Student: A tryptophan on one of the target's helices stands out at this site. The target is a DUF99 family protein from unclassified Candidatus Bathyarchaeota, possibly a single domain of it.

Target sequence: MGITRLRRVKREIRVLGLASRPRDDGYTVVGVVYRGSLWLDGVLALRLGGGEEPTRGIAEAVRASPHHPQIRVILLQDEQLEGLRPDPYGLRREAERPVIALSRQPSWPEPPEGIYAIGFELELGGSRLHVLSVGLRSLEASAVLRASTRRGETTPEALRVAGLIAEAWSKQKT

Starting minibinder: MSAAEERYRELLRKGYRGEITDEEIEELKRLAPEVLSEEERAKPSAFALPRPEGYRVLILENGVFTVFDIR

The two are predicted to dock like this:
């Protein structure tokens, strides 16, 4: 899976933020589609059972979503996944969209052959973050992150809202 | 595509637009077993409706809505 070119990153670029919270022996997983940092376009949800491989399950849910054609980039952040560790390279390939992963303590392995990835640092809201960009050049990934994050904030809005939904859903009786 | 499928998808679009009513949510629940396989029904459908202080989230799973608010 090679490099994706984003012509001029717009303020309303559609991004998907993924979050998860433990529930029983598995996870509730929520994706939120945002136009940049402006407003929410949609939500996707799935449950992962204990031992279930997370990357393929998430990618399938993303591909099956009515929002998939419009999503330009998938955002991941360690803090919003709470122990769930989807493979950003596998997700790039299986969901067919570039992936930007954020971490304060990165431990990403080397990309597999045929997958473009670049690691770099970026400041959001005065906090320095490590970024893994899969399928986008660093300049384009930086522009996506800036468009997706409200001024002064340290977390892209799609990720923040996905985390709130995942937290609330994980606490519901079903 | 059957009429039930068309109506189901219309109601889903209303949900995505934040325009679905409580009565239409009940209709969506009635249509789901007619339109979706058992396997498809097990997968959640989710919506977020804007509110003055955040969102009302609806998750349809196995014919049952789970409804909660976030800020």
């Amino acid at each position: 899976m090679g490099i994706t070119r984003l012509r001029r990153v717009k303020r309303e670029i559609r991004v998907l933020g993924l979050a998860s919270r433990p529930r029983d022996d598995g996870y509730t997983v929520v994706g939120v589609v945002y136009r940049g940092s402006l407003w929410l376009d949609g939500v996707l949800a799935l449950r992962l059972g204990g031992g279930e491989e997370p990357t393929r399950g998430i990618a399938e849910a993303v591909r099956a979503s009515p929002h998939h054609p419009q999503i330009r980039v998938i955002l991941l952040q360690d803090e919003q996944l709470e122990g769930l560790r989807p493979d950003p390279y596998g997700l790039r390939r299986e969901a067919e969209r570039p992936v930007i992963a954020l971490s304060r303590q990165p431990s990403w392995p080397e990309p597999p052959e045929g997958i473009y990835a670049i690691g770099f640092e970026l400041e959001l809201g005065g906090s320095r973050l490590h970024v893994l960009s899969v399928g986008l050049r660093s300049l384009e990934a930086s522009a996506v992150l800036r468009a997706s994050t409200r001024r002064g904030e340290t977390t892209p809005e799609a990720l923040r809202v996905a985390g709130l939904i995942a937290e609330a859903w994980s606490k519901q009786k079903t | 595509m059957s009429a039930a499928e068309e109506r189901y998808r219309e109601l889903l679009r209303k949900g995505y637009r934040g325009e679905i009513t409580d009565e239409e949510i009940e209709e969506l629940k009635r249509l789901a077993p007619e339109v979706l396989s058992e396997e498809e029904r097990a997968k959640p459908s989710a919506f977020a409706l804007p509110r003055p202080e955040g969102y009302r989230v609806l998750i349809l799973e196995n014919g049952v809505f789970t409804v909660f608010d976030i800020r």

How does the binder meet that tryptophan?

Tutor: Binder residues Pro44, Ile59 and Phe68 rest against it. It is Trp169, part of a largely hydrophobic target surface with Leu40, Val43, Val161, Leu164 and Ile165. All structures and outcomes here are predictions, with no experimental test behind them. Each round mutates the parent, the best binder so far, and is compared with it.

Student: What happens with serine in place of Ala46, phenylalanine in place of Ile59 and leucine in place of Phe68?

Tutor: Predicted binding is much weaker, with no reliable pose. These residues sit on the binder's first, second and third strands respectively. Ala46 normally touches target Val43, while the others share Trp169. Reshaping that packing may be costly, but no single mutation can be blamed.

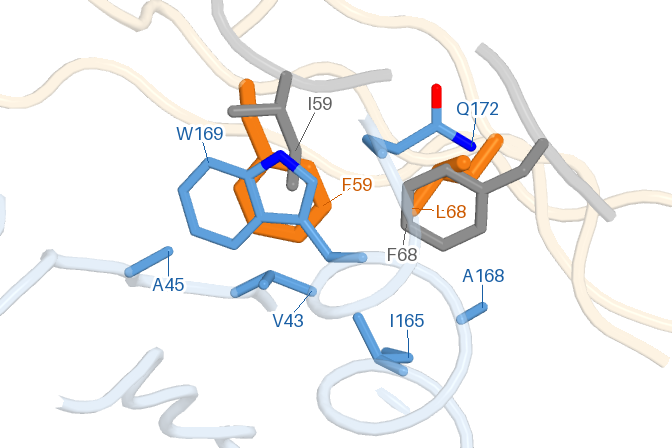
Leucine in place of Phe68 and phenylalanine in place of Ile59 near target Ile165 and Trp169, with old side chains gray, new ones orange and target residues blue. Dashes in these pictures mark polar contacts in a single prediction; only those that persist from model to model count as bonds in the text.

Student: And serine in place of Ala46 alone?

Tutor: Computed binding goes down. Serine keeps the contact with target Val43 and hydrogen-bonds to the backbone of Val43 and Ala45. Those bonds may not repay the cost of stripping water from a hydroxyl.

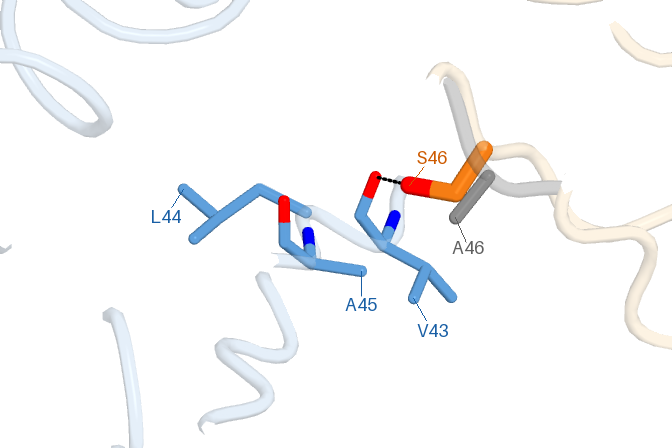
Serine in place of Ala46, beside target Val43 and Ala45.

Student: What about valine in place of both Ala46 and Phe47, with arginine in place of Phe68?

Tutor: The modelled interaction gets weaker. Val46 adds target Ala45, while Val47 loses a faint touch on Val43. Arg68 keeps only Ala168, giving up the ring's contacts with Ile165, Trp169 and Gln172. A charged side chain plausibly suits that greasy patch poorly, though the mutations are not separated.

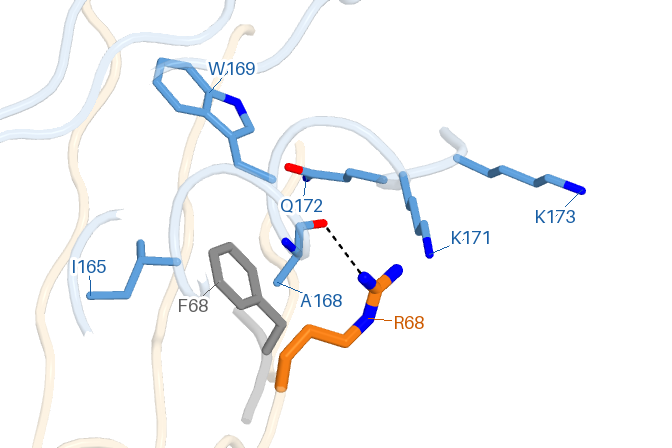
Arginine in place of Phe68, near target Ile165, Ala168 and Trp169.

Student: How does leucine in place of Ala46 fare?

Tutor: It is predicted to bind worse. Leucine reaches beyond target Val43 to Val30 and Ala45, so lost contact is not the explanation.

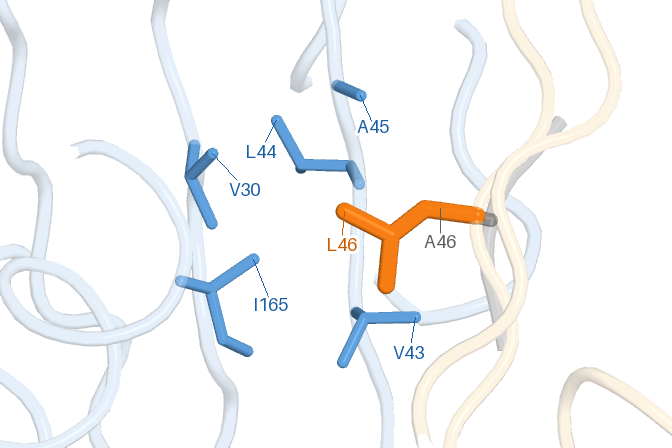
Leucine in place of Ala46, with target Val30, Val43 and Ala45.

Student: Suppose we combine arginine in place of Lys14, isoleucine in place of Ala46 and valine in place of Ala48?

Tutor: Predicted binding is about the same, and the parent stays. Position 14, on the binder's first helix, has no lasting target contact either way. Ile46 adds target Ala45 and Ile165, and Val48, on the same strand, adds Val43 to Leu40. The binder shifts and loses contacts elsewhere, perhaps cancelling the gains.

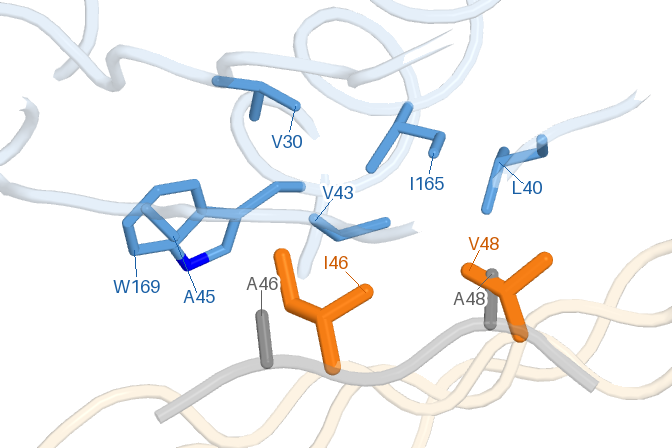
Isoleucine in place of Ala46 and valine in place of Ala48, near target Leu40, Val43 and Ile165.

Student: Then valine in place of Ala48 by itself?

Tutor: The predicted effect is negative. Valine still meets target Leu40 and now touches Gly42. Space may be tight here, with the previous round's shifted pose offering some relief.

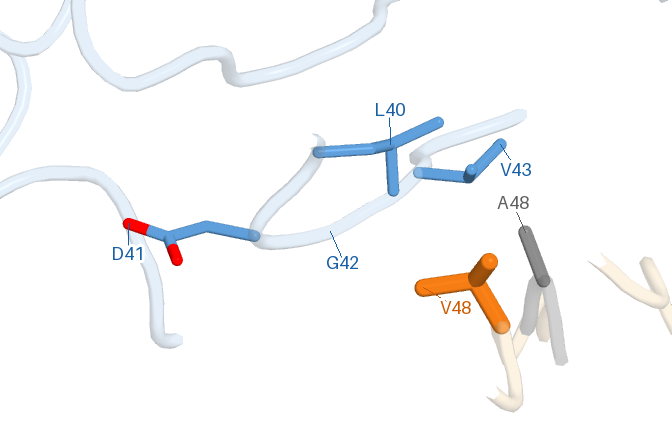
Valine in place of Ala48, beside target Leu40 and Gly42.

Student: What comes of isoleucine in place of Ala46, leucine in place of Tyr55 and serine in place of Ile70?

Tutor: Computed binding drops sharply, and the pose is uncertain. In the parent, Tyr55 on the second strand hydrogen-bonds to target Tyr34 and lies against Leu40 and Val161. Ile70, on the third, covers Leu164 and Ile165. Leucine cannot make that hydrogen bond and serine offers little hydrophobic surface, so either could contribute.

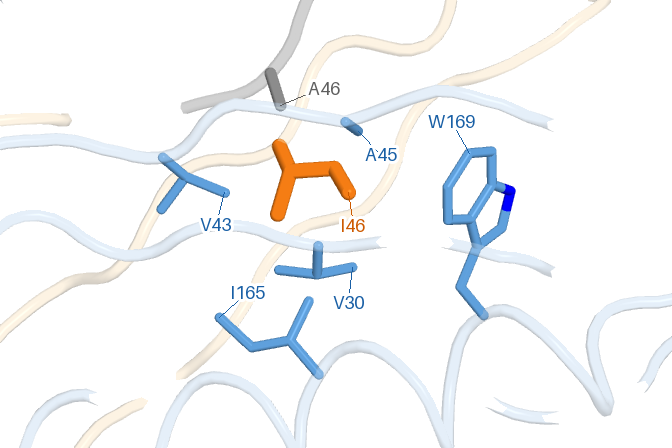
Isoleucine in place of Ala46, near target Val43, Ala45 and Ile165.

Student: And tryptophan in place of both Glu61 and Ile70, plus glutamate in place of Arg71?

Tutor: The modelled interaction gets far weaker. Trp61, on the second strand, touches target Arg47 and Trp169 but lacks glutamate's salt bridge to Arg47. Trp70 trades Ile165 for Val161, and the terminal residue stops brushing Arg160 and Leu164. The binder moves, possibly to fit the added bulk, and its Phe68 leaves Trp169 and Gln172.

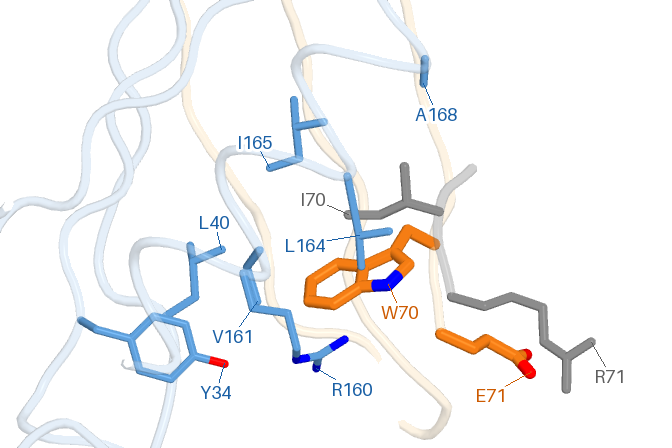
Tryptophan in place of Ile70 and glutamate in place of Arg71, near target Arg160, Val161 and Leu164.

Student: What does glutamate in place of Ala48 do?

Tutor: Predicted binding is weaker. Like alanine, it contacts target Leu40, but it brings bulk and a charge with no apparent partner.

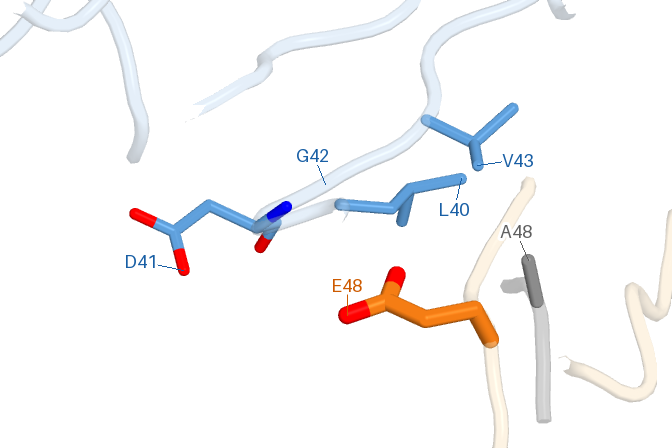
Glutamate in place of Ala48, by target Leu40 and Asp41.

Student: How about asparagine in place of Lys43, tryptophan in place of Ala46 and phenylalanine in place of Ile70?

Tutor: That design is predicted to bind far worse, and it finds no convincing pose. The binder's Lys43 is a loop residue without a stable target contact, so I suspect crowding by the new rings, though neither is tested alone.

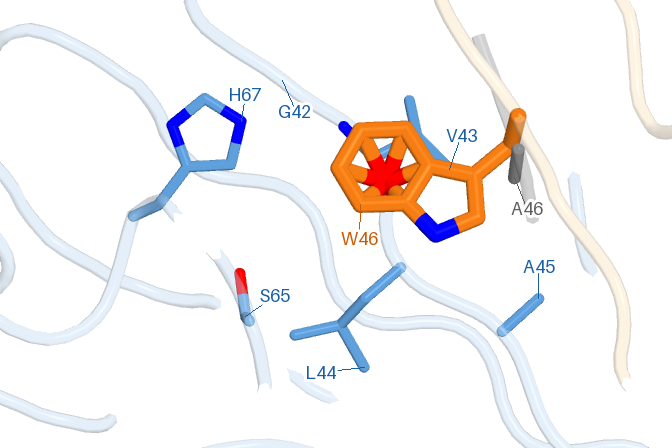
Tryptophan in place of Ala46, near target Val43 and His67.

Student: And aspartate in place of Pro44?

Tutor: Computed binding goes up greatly, and this becomes the parent. In the loop before the first strand, proline touches target Ala45, Leu46 and Trp169, whereas aspartate keeps only Leu46. Meanwhile, binder Glu61 gains a salt bridge to target Arg23, plus packing and a hydrogen bond with Trp169. Removing the rigid proline may let the binder settle, with an acid suiting the nearby arginines.

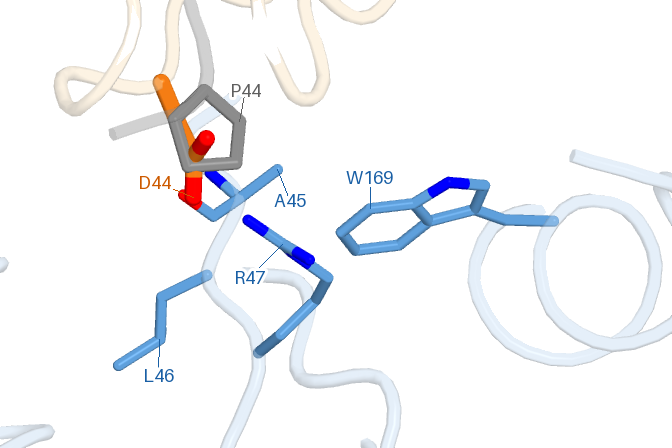
Aspartate in place of Pro44, with target Leu46, Arg47 and Trp169.

Student: From there, what about glycine in place of Ala46, threonine in place of Ile59 and leucine in place of Glu61?

Tutor: The predicted effect is strongly negative, with no dependable pose. Leucine cannot form Glu61's salt bridges to target Arg23 and Arg47, and the smaller residues offer less to Val43 and Trp169. Any of these could matter.

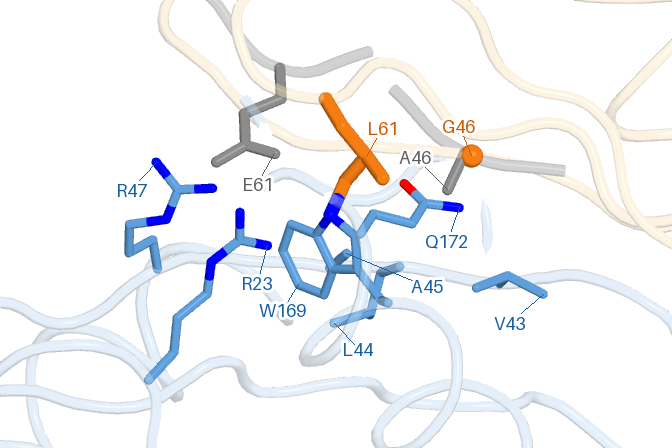
Leucine in place of Glu61 and glycine in place of Ala46, near target Arg23, Val43 and Arg47.

Student: What happens with leucine in place of Ala48?

Tutor: Predicted binding is much weaker. Leucine spreads from target Leu40 across Asp41, Gly42 and Val43. Binder Tyr55 swaps its hydrogen bond with target Tyr34 for one with Leu40's backbone and leaves Val161, suggesting that bulk here disturbs neighbouring contacts.

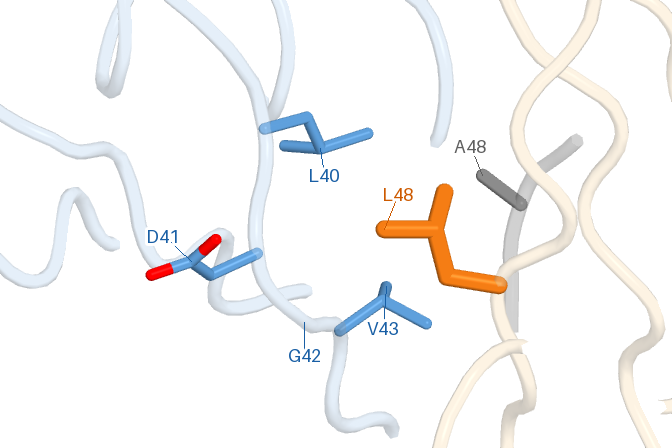
Leucine in place of Ala48, against target Leu40 through Val43.

Student: And glutamine in place of Thr66?

Tutor: Computed binding is essentially unchanged, so the parent stays. Either polar side chain rests on target Gln172 from the binder's third strand.

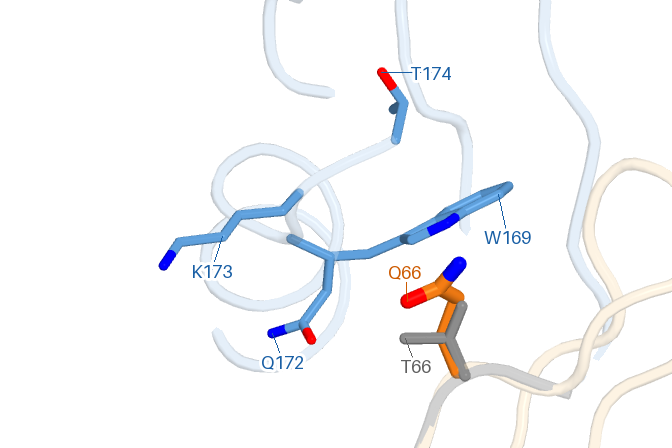
Glutamine in place of Thr66, beside target Gln172.

Student: What about glycine in place of Ala48, glutamine in place of Pro50 and alanine in place of Leu58?

Tutor: The modelled interaction gets stronger, and all three carry forward in the new parent. Gly48 only grazes target Leu40 and Val43. Farther along the first strand, Gln50 lies against target Trp39 and hydrogen-bonds to Leu40's backbone, where proline had no lasting contact. Position 58, on the second strand, has none before or after. Glycine may make room for glutamine to engage, but the credit belongs to the set.

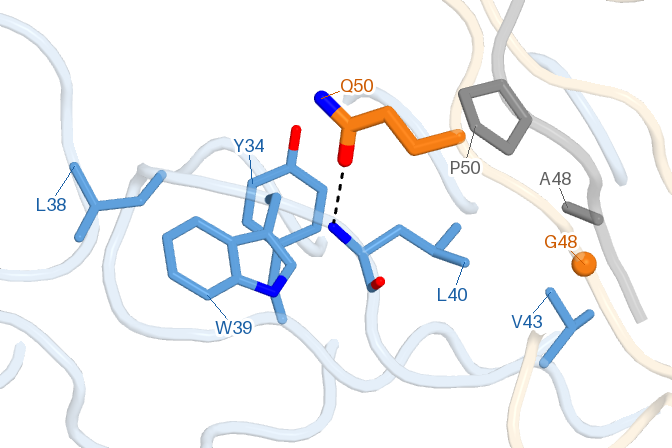
Glutamine in place of Pro50 and glycine in place of Ala48, near target Trp39 and Leu40.

Student: How does asparagine in place of Phe47 fare?

Tutor: It is predicted to bind much worse. Both side chains only skim target Val43, so direct contact explains little. Binder Tyr16 loses target Pro66, and binder Tyr55 loses its packing on Tyr34. Perhaps the phenylalanine supports the binder's own fold.

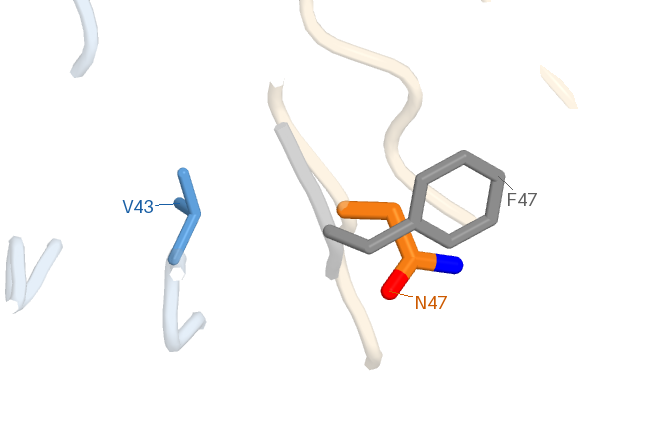
Asparagine in place of Phe47, near target Val43.

Student: And tyrosine in place of Glu61?

Tutor: Computed binding goes down. Tyrosine still touches target Arg47 and Trp169, but the salt bridges and the hydrogen bond to Trp169 vanish. Binder Asp44, which in this parent also engages Arg47, loses contacts too. A ring seems a poor substitute for the charge.

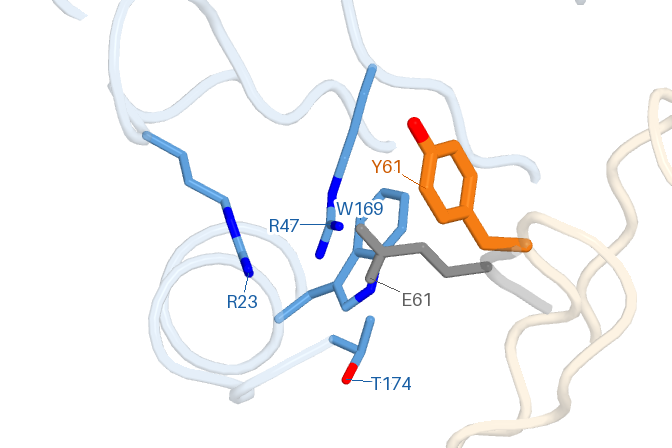
Tyrosine in place of Glu61, with target Arg23, Arg47 and Trp169.

Student: What about proline in place of Asp44, glutamate in place of Ala46 and leucine in place of Phe47?

Tutor: Predicted binding is far weaker, and no pose can be trusted. Proline cannot reproduce Asp44's salt bridge and hydrogen bond with target Arg47, glutamate puts charge by Val43, and the Phe47 ring is gone. Their separate costs are unknown.

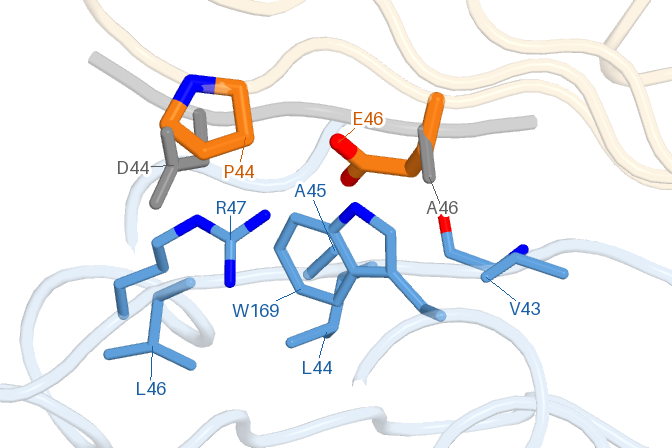
Proline in place of Asp44 and glutamate in place of Ala46, near target Val43, Leu46 and Arg47.

Student: Which design is best overall?

Tutor: The one with Asp44, Gly48, Gln50 and Ala58. It is predicted to bind far better than the start, with a confidently modelled interface.

Final sequence: MSAAEERYRELLRKGYRGEITDEEIEELKRLAPEVLSEEERAKDSAFGLQRPEGYRVAILENGVFTVFDIR

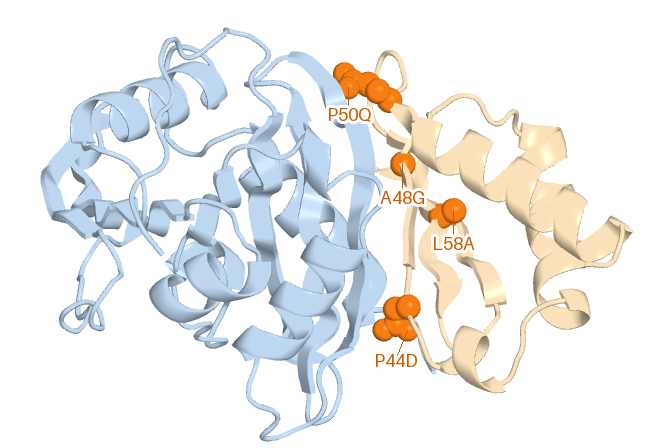
The whole final complex, with the target pale blue, the binder pale orange and side chains that differ from the start as orange spheres.

Student: So what does this target want?

Tutor: The predictions favor acidic binder residues at 44 and 61, facing the target's Arg47 and, for Glu61, Arg23 and Trp169. They favor keeping hydrophobic Val57, Ile59, Phe68 and Ile70 against the target helix bearing Ile165 and Trp169, and Tyr55 against Tyr34, although those positions are never varied alone.

On the binder's first strand, they favor alanine at 46, phenylalanine at 47, and glycine at 48 together with glutamine at 50. Position 66 accepts threonine or glutamine. They disfavor proline at 44, losing the charge at 61, and larger side chains at 46 or 48, which at best break even in combination despite touching more of the target.